# Reading a minibinder's interface with a MaoC-like protein

We begin with a 79-residue minibinder that lays a short strand alongside a strand of its target and rests its helices on the neighbouring helical surface. That target is a MaoC-like domain-containing protein from Actinomycetota.

Here is the target: MTTTIKKAAQYQKGDEINGPTRPFSQERIGWYSIGMLSAAMGSLQTIQHNIHTDDAYARSQGLPAAIADGMHSTNWLSAMMADHFGAHYVANGELRTKFIKPTYANIPITARGQITDRMVNANGDIKITLDVWCEDDKGTKLTVGDASVLVTAVLGE

And here is the starting binder: SMNMNEIYLDFGLSPEVAKKSLEIYNEFGQAQTKEDLKKRFKKALKDLKKESGKYSERELFFLTFAIFFLFEYYLQRFE

Modelled complex:
């Protein structure tokens, strides 16, 4: 019998994790905003022009570009967590985010995290906590927060 | 309201939320093409709408978020 160390449990305090770097295109921001509204309302919605869906409208209101929904950057952080922790995050994950600066359309954004603690519970489950953030191409933090995941034997890898 | 600058997500909120999140994760992970993933995404939203009476508003929020984040997560496989 071979004992397999769970990939998700291998992270140690101080370790860094990253998501991919990519821009939030206007098309993606718009799609996300309409999709979220339609799901929340229970019917397909047509959203009037606003600072998320319409770059020209956002500029007319004095902004340098359209702004991603804060849920979208939170979505990006959750995707990073799922890439590293899989089913453990999807079933046992927590994420708290704060939007400290706007995420403008078409700038490169990177999701990042750093392990802040690793604790083995009495039942052998492993709680991992992280600081997480999204940053632009100059390293400016736009969304910050913390996350946790409980790595359990019942979920496997 | 949406005026808060903070979001909190807890996929372990209840056994039902955790179970449904995992189902979506597994269903999307089976997609063979971008178009297959889009079909699964649309189906997941439709199913959640049909089942909405079984969930509280918080649970619906977390599961809707899960559908969207998992769609974007798996979409990367086809880009």

Binder residues 5 to 12 make backbone hydrogen bonds along the target from Phe99 back to Ala91. The binder's third helix presents a row of aromatic side chains, while its Glu72 and Glu79 meet target arginines.

Every structure and outcome we discuss is a computed prediction, and none comes from an experiment. Each candidate is built on, and compared with, the best design so far, which I call the parent sequence.

## F11L

Binder Phe11, just past the strand, rests against target Tyr89 and Val90 and makes a backbone hydrogen bond to Gly93. Predicted affinity after F11L stands level with that of the parent sequence, which we keep. Leucine preserves those contacts, so a ring seems unnecessary here.

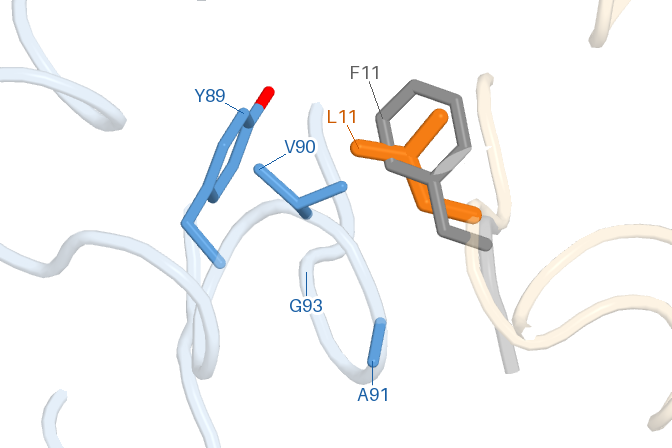
F11L, with the old side chain gray, the new one orange, and target Tyr89, Val90, Ala91 and Gly93 blue. Throughout, dashed lines are the polar contacts of just the one model drawn; some don't hold up in repeat predictions, and the text doesn't count them.

## L75K

Leu75, on the binder's third helix, only grazes target Arg28. As long as L75K is included, the binder is expected to fall far short of the parent sequence. No reliable pose emerges, so we can only suspect that lysine and arginine repel each other.

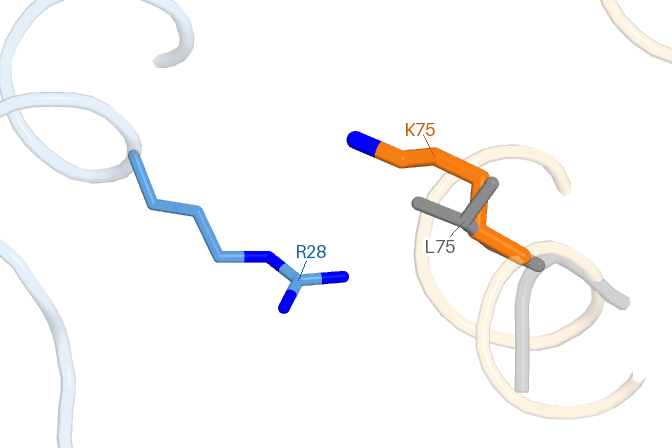
L75K near target Arg28, with the variant laid onto the earlier pose.

## A18Y and L70V

Ala18, on the binder's first helix, touches target Ala91, and Leu70, on its third, touches target Val90. Introduced together, A18Y and L70V give a predicted affinity that is severely compromised. Tyrosine still meets Ala91, but valine has no lasting target contact. An awkward ring or the shortened side chain could be responsible.

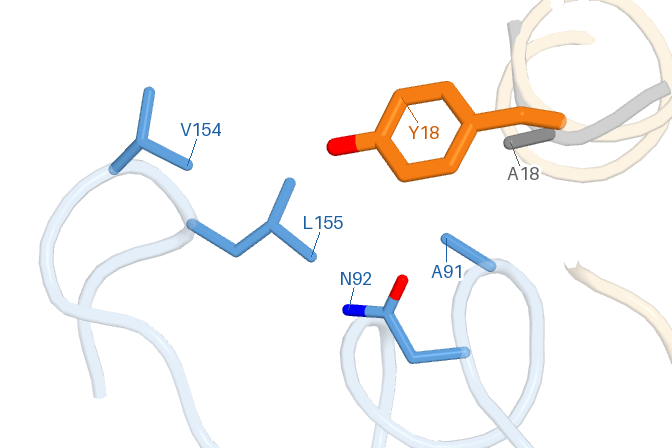
A18Y with target Ala91, Asn92, Val154 and Leu155.

## N5Y and F61Y

Binder Asn5, just before the strand, pairs its backbone with target Phe99, while Phe61, on the third helix, leans on target Met71. Computed affinity after N5Y and F61Y stands far below that of the parent sequence. That backbone bond disappears, binder Tyr8 lets go of target Glu94, and Tyr61 shifts to target Ala39. The strand seems disturbed, though we cannot say by which substitution.

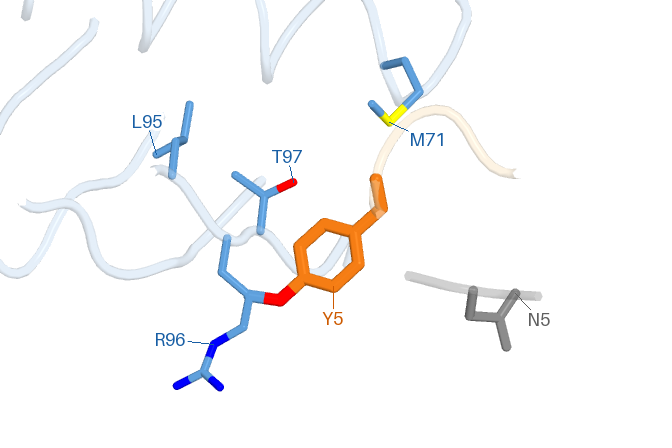
N5Y with target Met71, Leu95, Arg96 and Thr97, the old binder laid onto the new pose.

## F11R

Let's return to binder Phe11, against target Tyr89 and Val90. With F11R included, the binder is predicted to underperform the parent sequence. Arginine forms a salt bridge with target Glu94, but approaches positive Lys127 and gives up both the hydrophobic patch and the Gly93 bond. The bridge apparently cannot repay those costs.

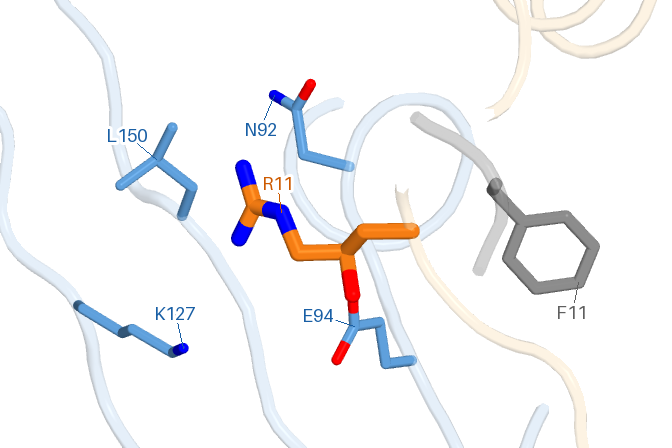
F11R with target Asn92, Glu94, Lys127 and Leu150, the old binder laid onto the new pose.

## E79D

Glu79, at the binder's C-terminus, forms salt bridges with target Arg22 and Arg28. Introduced into the binder, E79D leaves modelled affinity essentially conserved, and the parent sequence stays. Both bridges survive, suggesting that charge matters more than reach.

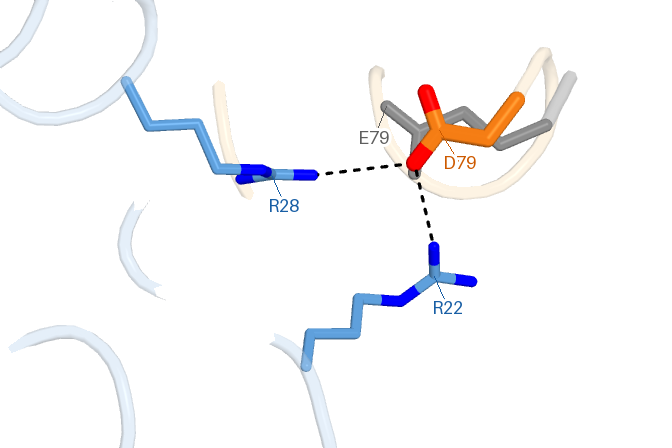
E79D with target Arg22 and Arg28.

## F69Q

Phe69, on the binder's third helix, nestles among target Asn75, Ser78, Ala79, Ala82 and Tyr89. Predicted affinity after F69Q stands far below that of the parent sequence. Glutamine hydrogen-bonds to Ser78 but leaves the other partners. A flexible polar chain probably fills this space poorly.

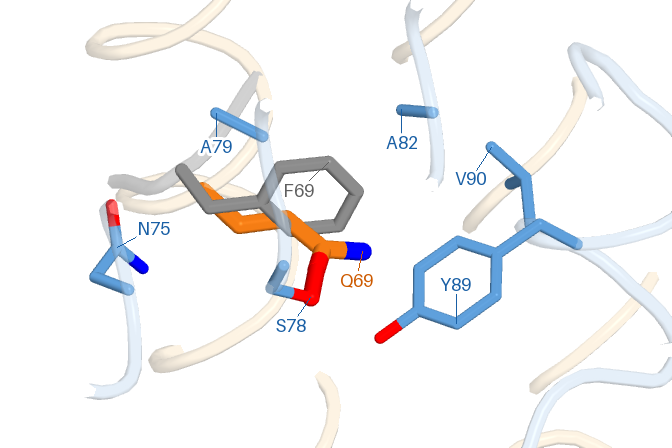
F69Q among target Asn75, Ser78, Ala79, Ala82 and Tyr89.

## Y8D and E79K

Tyr8, on the binder's strand, hydrogen-bonds to target Glu94 and lies against Arg96, while binder Glu79 holds its two arginines. As long as Y8D and E79K are included, we expect weaker binding than from the parent sequence. Asp8 puts a negative charge beside Glu94, and Lys79 loses the salt bridges. Either mismatch could explain it.

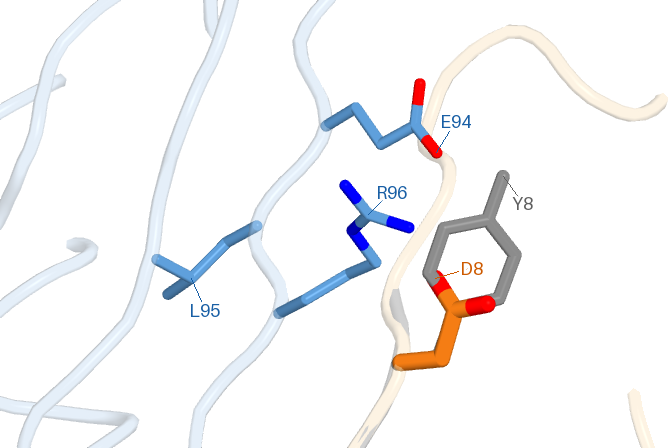
Y8D with target Glu94, Leu95 and Arg96.

## I7V and F69I

Ile7, on the binder's strand, contacts target Met71 and Phe99, and binder Phe69 spans the pocket from target Asn75 to Tyr89. Together, I7V and F69I give a sharply reduced predicted affinity. Valine keeps its partners and adds target Thr74, whereas isoleucine reaches only Asn75 and Ser78. That makes position 69 the likelier cause, without proving it.

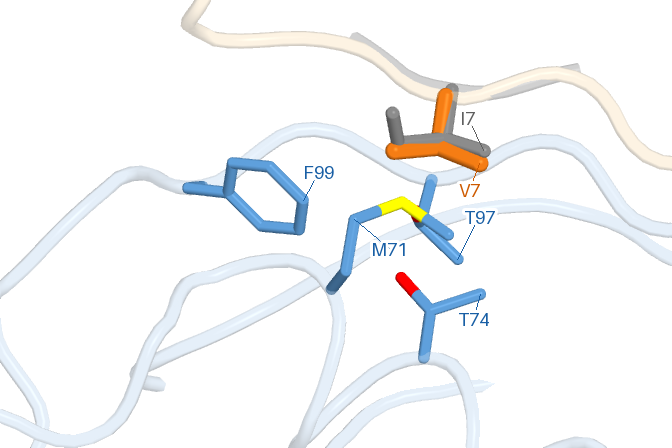
I7V with target Met71, Thr74, Thr97 and Phe99.

## A18F

Now we change binder Ala18 alone, where it touches target Ala91. Computed affinity after A18F stands far below that of the parent sequence. There is no trustworthy pose to inspect, but alongside the tyrosine candidate, this suggests that a rigid ring fits badly here.

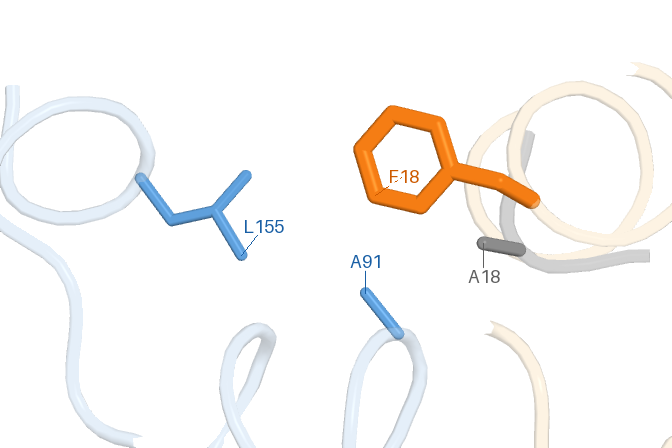
A18F with target Ala91 and Leu155.

## F71V

Phe71, on the binder's third helix, lies against target Trp31. With F71V included, the binder is predicted to trail the parent sequence. Valine scarcely reaches the tryptophan, and binder Phe69 loses target Ala79. The broad face of Trp31 probably suits a larger partner.

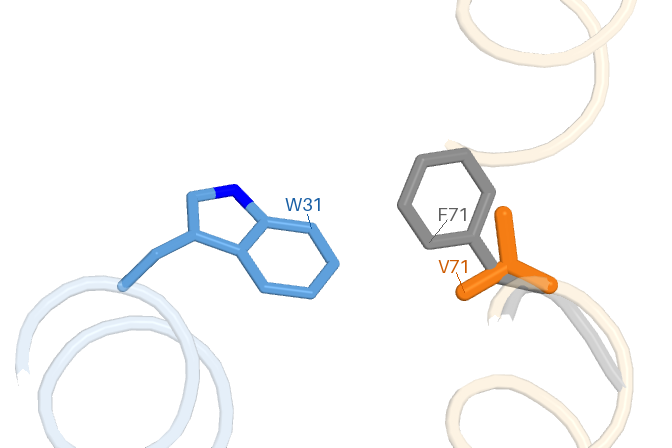
F71V with target Trp31.

## F69V

We come back to binder Phe69, in its pocket between target Asn75 and Tyr89. Introduced alone, F69V gives a modelled affinity that is badly compromised. Valine keeps Asn75 and Ser78 but misses Ala79, Ala82 and Tyr89. Like isoleucine, it appears too small to span the pocket.

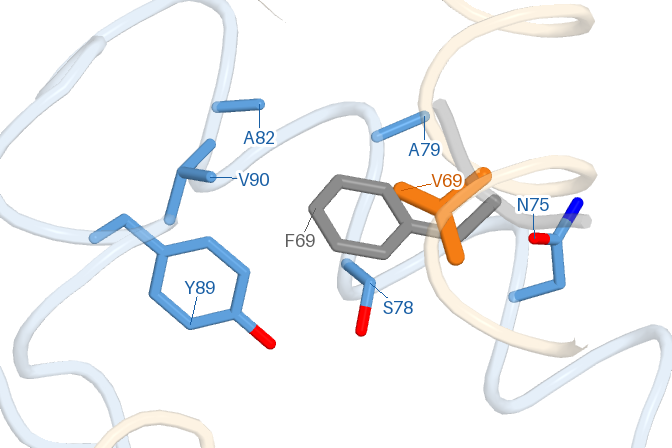
F69V among target Asn75, Ser78, Ala79, Ala82 and Tyr89.

## A18K and F69Y

This candidate changes both binder Ala18, beside target Ala91, and binder Phe69, in that same pocket. Predicted affinity after A18K and F69Y stands above that of the parent sequence, so both are carried forward.

Lys18 keeps Ala91 and adds a hydrogen bond to target Asn92, perhaps because lysine can bend where a ring cannot. Tyr69 retains target Asn75, Ser78 and Tyr89, though not the two alanines. We cannot divide the credit between the substitutions.

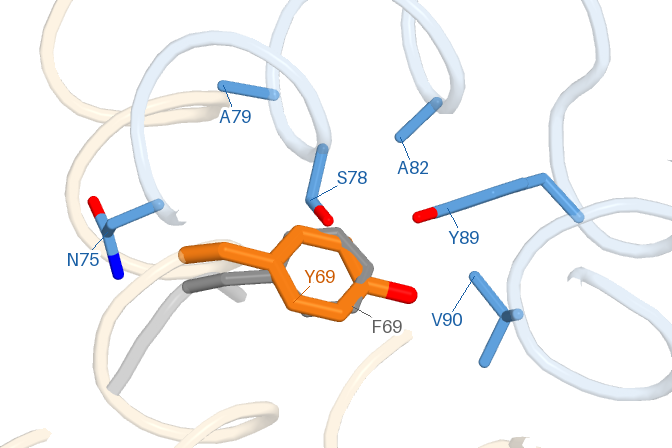
F69Y among target Asn75, Ser78, Ala79, Ala82 and Tyr89.

## Y8D

In our new parent sequence, binder Tyr8 still bonds to target Glu94 and rests on Arg96. As long as Y8D is included, the binder is expected to underperform that parent. Aspartate keeps Arg96 but loses Glu94. With the substitution now isolated, we can infer that tyrosine's hydrogen bond, its packing, or both are useful.

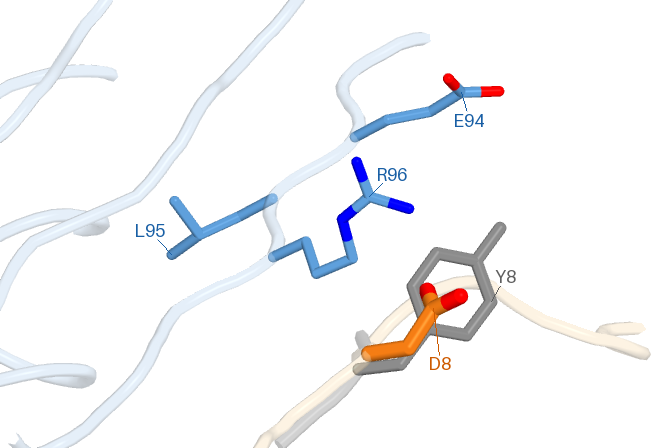
Y8D beside target Glu94, Leu95 and Arg96.

## Y69H and E79D

Binder Tyr69 touches target Asn75, Ser78 and Tyr89, and binder Glu79 bridges target Arg22 and Arg28. Introduced together, Y69H and E79D leave predicted affinity greatly diminished. Histidine hydrogen-bonds to target Tyr32 and Asn75 but loses Tyr89, while aspartate holds only Arg28. Since E79D alone is tolerated in the starting design, suspicion falls on the smaller, more polar ring.

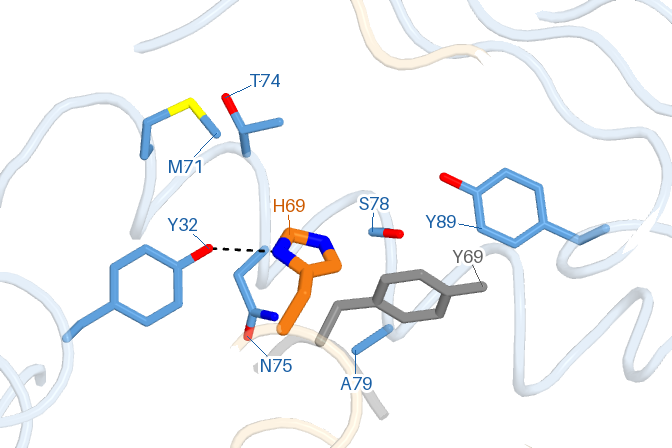
Y69H with target Tyr32, Asn75, Ser78 and Tyr89.

## N3K

Asn3, in the binder's opening loop, has no persistent contact with the target. Computed affinity after N3K stands about level with that of the parent sequence, which we retain. Lysine finds no partner either, which is presumably why little changes.

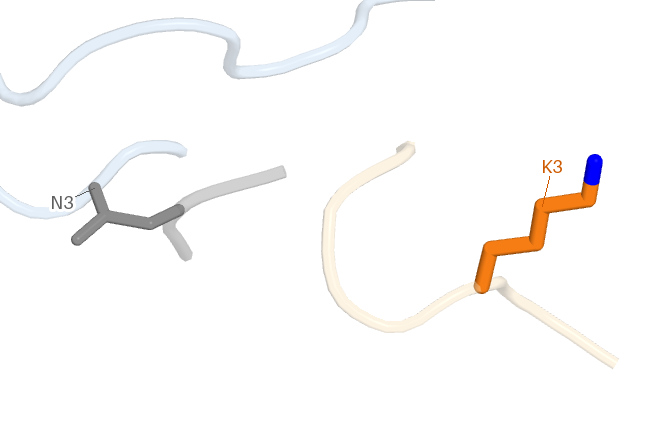
N3K, with the old binder laid onto the new pose and no target residue near enough to draw.

## D10N and Y69F

Asp10, on the binder's strand, sits against the like-charged target Glu94, and binder Tyr69 meets target Asn75, Ser78 and Tyr89. With D10N and Y69F included, the binder is predicted to bind less well than the parent sequence.

Asparagine keeps the contact without the repulsion, and phenylalanine trades Asn75 for target Ala79, Ala82 and Val90. That sounds attractive, so the contacts offer no clear explanation. Tyr69, Asp10 or both may be contributing more than we can see.

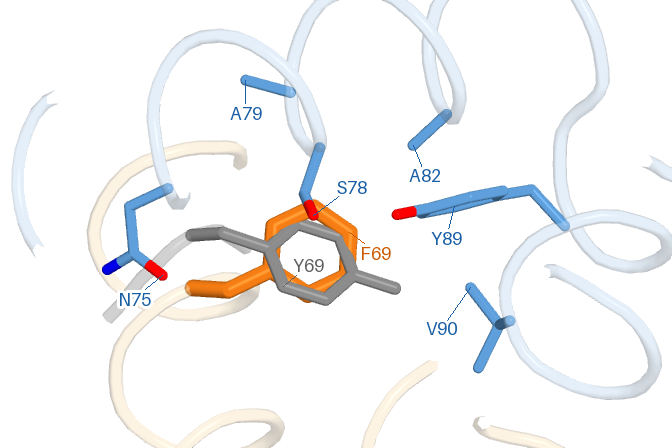
Y69F among target Asn75, Ser78, Ala79, Ala82, Tyr89 and Val90.

## F62D

Phe62, on the binder's third helix, makes no lasting contact with the target. Introduced into the binder, F62D gives a predicted affinity that is improved, and it joins the parent sequence.

Aspartate has no regular partner either, but contacts shift elsewhere. Binder Lys38 and Phe71 pick up target Trp31, and binder Glu72 bonds to target Tyr32, while binder Phe61 and Phe65 shed some packing. The helix may settle differently, but nothing direct explains the gain.

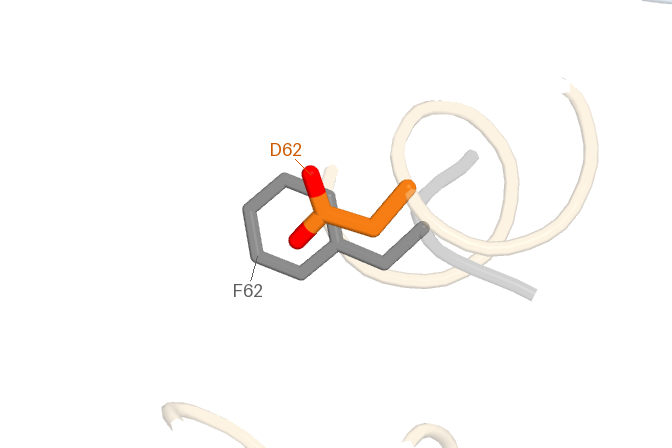
F62D, with no target residue near enough to draw.

## K49R and Q76M

Lys49, on the binder's second helix, touches target Ser43, and Gln76, on its third, touches target Pro20 and Arg22. Modelled affinity after K49R and Q76M stands level with that of the parent sequence, so neither is kept. Arginine moves to target Gly42, and methionine retains only Pro20. These positions appear tolerant, unless the two effects cancel.

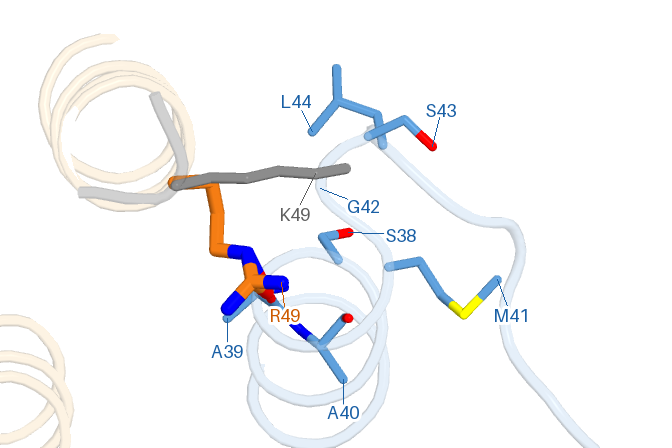
K49R beside target residues Ser38 through Leu44.

## A18K, F69Y and F62D together

The best design carries these three substitutions and is predicted to bind far better than the starting design, through a confidently modelled interface.

Here is its sequence: SMNMNEIYLDFGLSPEVKKKSLEIYNEFGQAQTKEDLKKRFKKALKDLKKESGKYSERELFDLTFAIFYLFEYYLQRFE

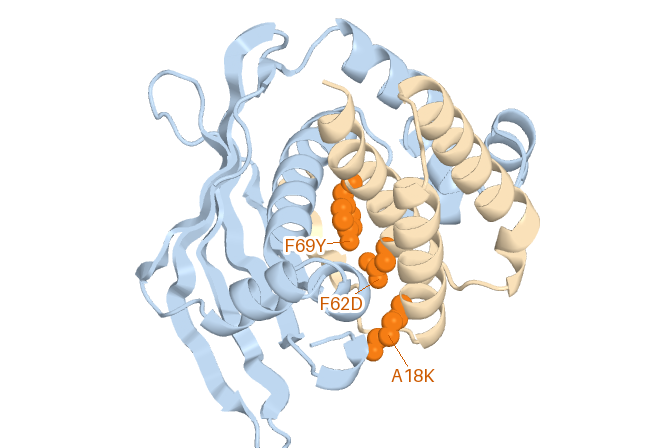
The whole final complex, with the target pale blue, the binder pale orange, and the side chains changed by A18K, F62D and F69Y as orange spheres.

So what does this target want? The predictions favor a binder strand paired along target Gly93 to Phe99, with binder Tyr8 over target Glu94 and a hydrophobic residue, phenylalanine or leucine, at position 11. On the binder's third helix, they favor a large aromatic ring at 69 that reaches target Tyr89, and Phe71 against target Trp31. The best combination has Tyr69 together with a flexible Lys18 that reaches target Asn92, plus aspartate at 62, outside the direct interface. It also keeps acids at binder positions 72 and 79 facing the target's arginines.

The predictions argue against rings at binder position 18, small or flexible polar replacements at 69, valine at 71, aspartate at 8, and positive charge at 11 or 75. At positions 11 and 69 especially, they favor keeping the hydrophobic packing over trading it for a new salt bridge or hydrogen bond.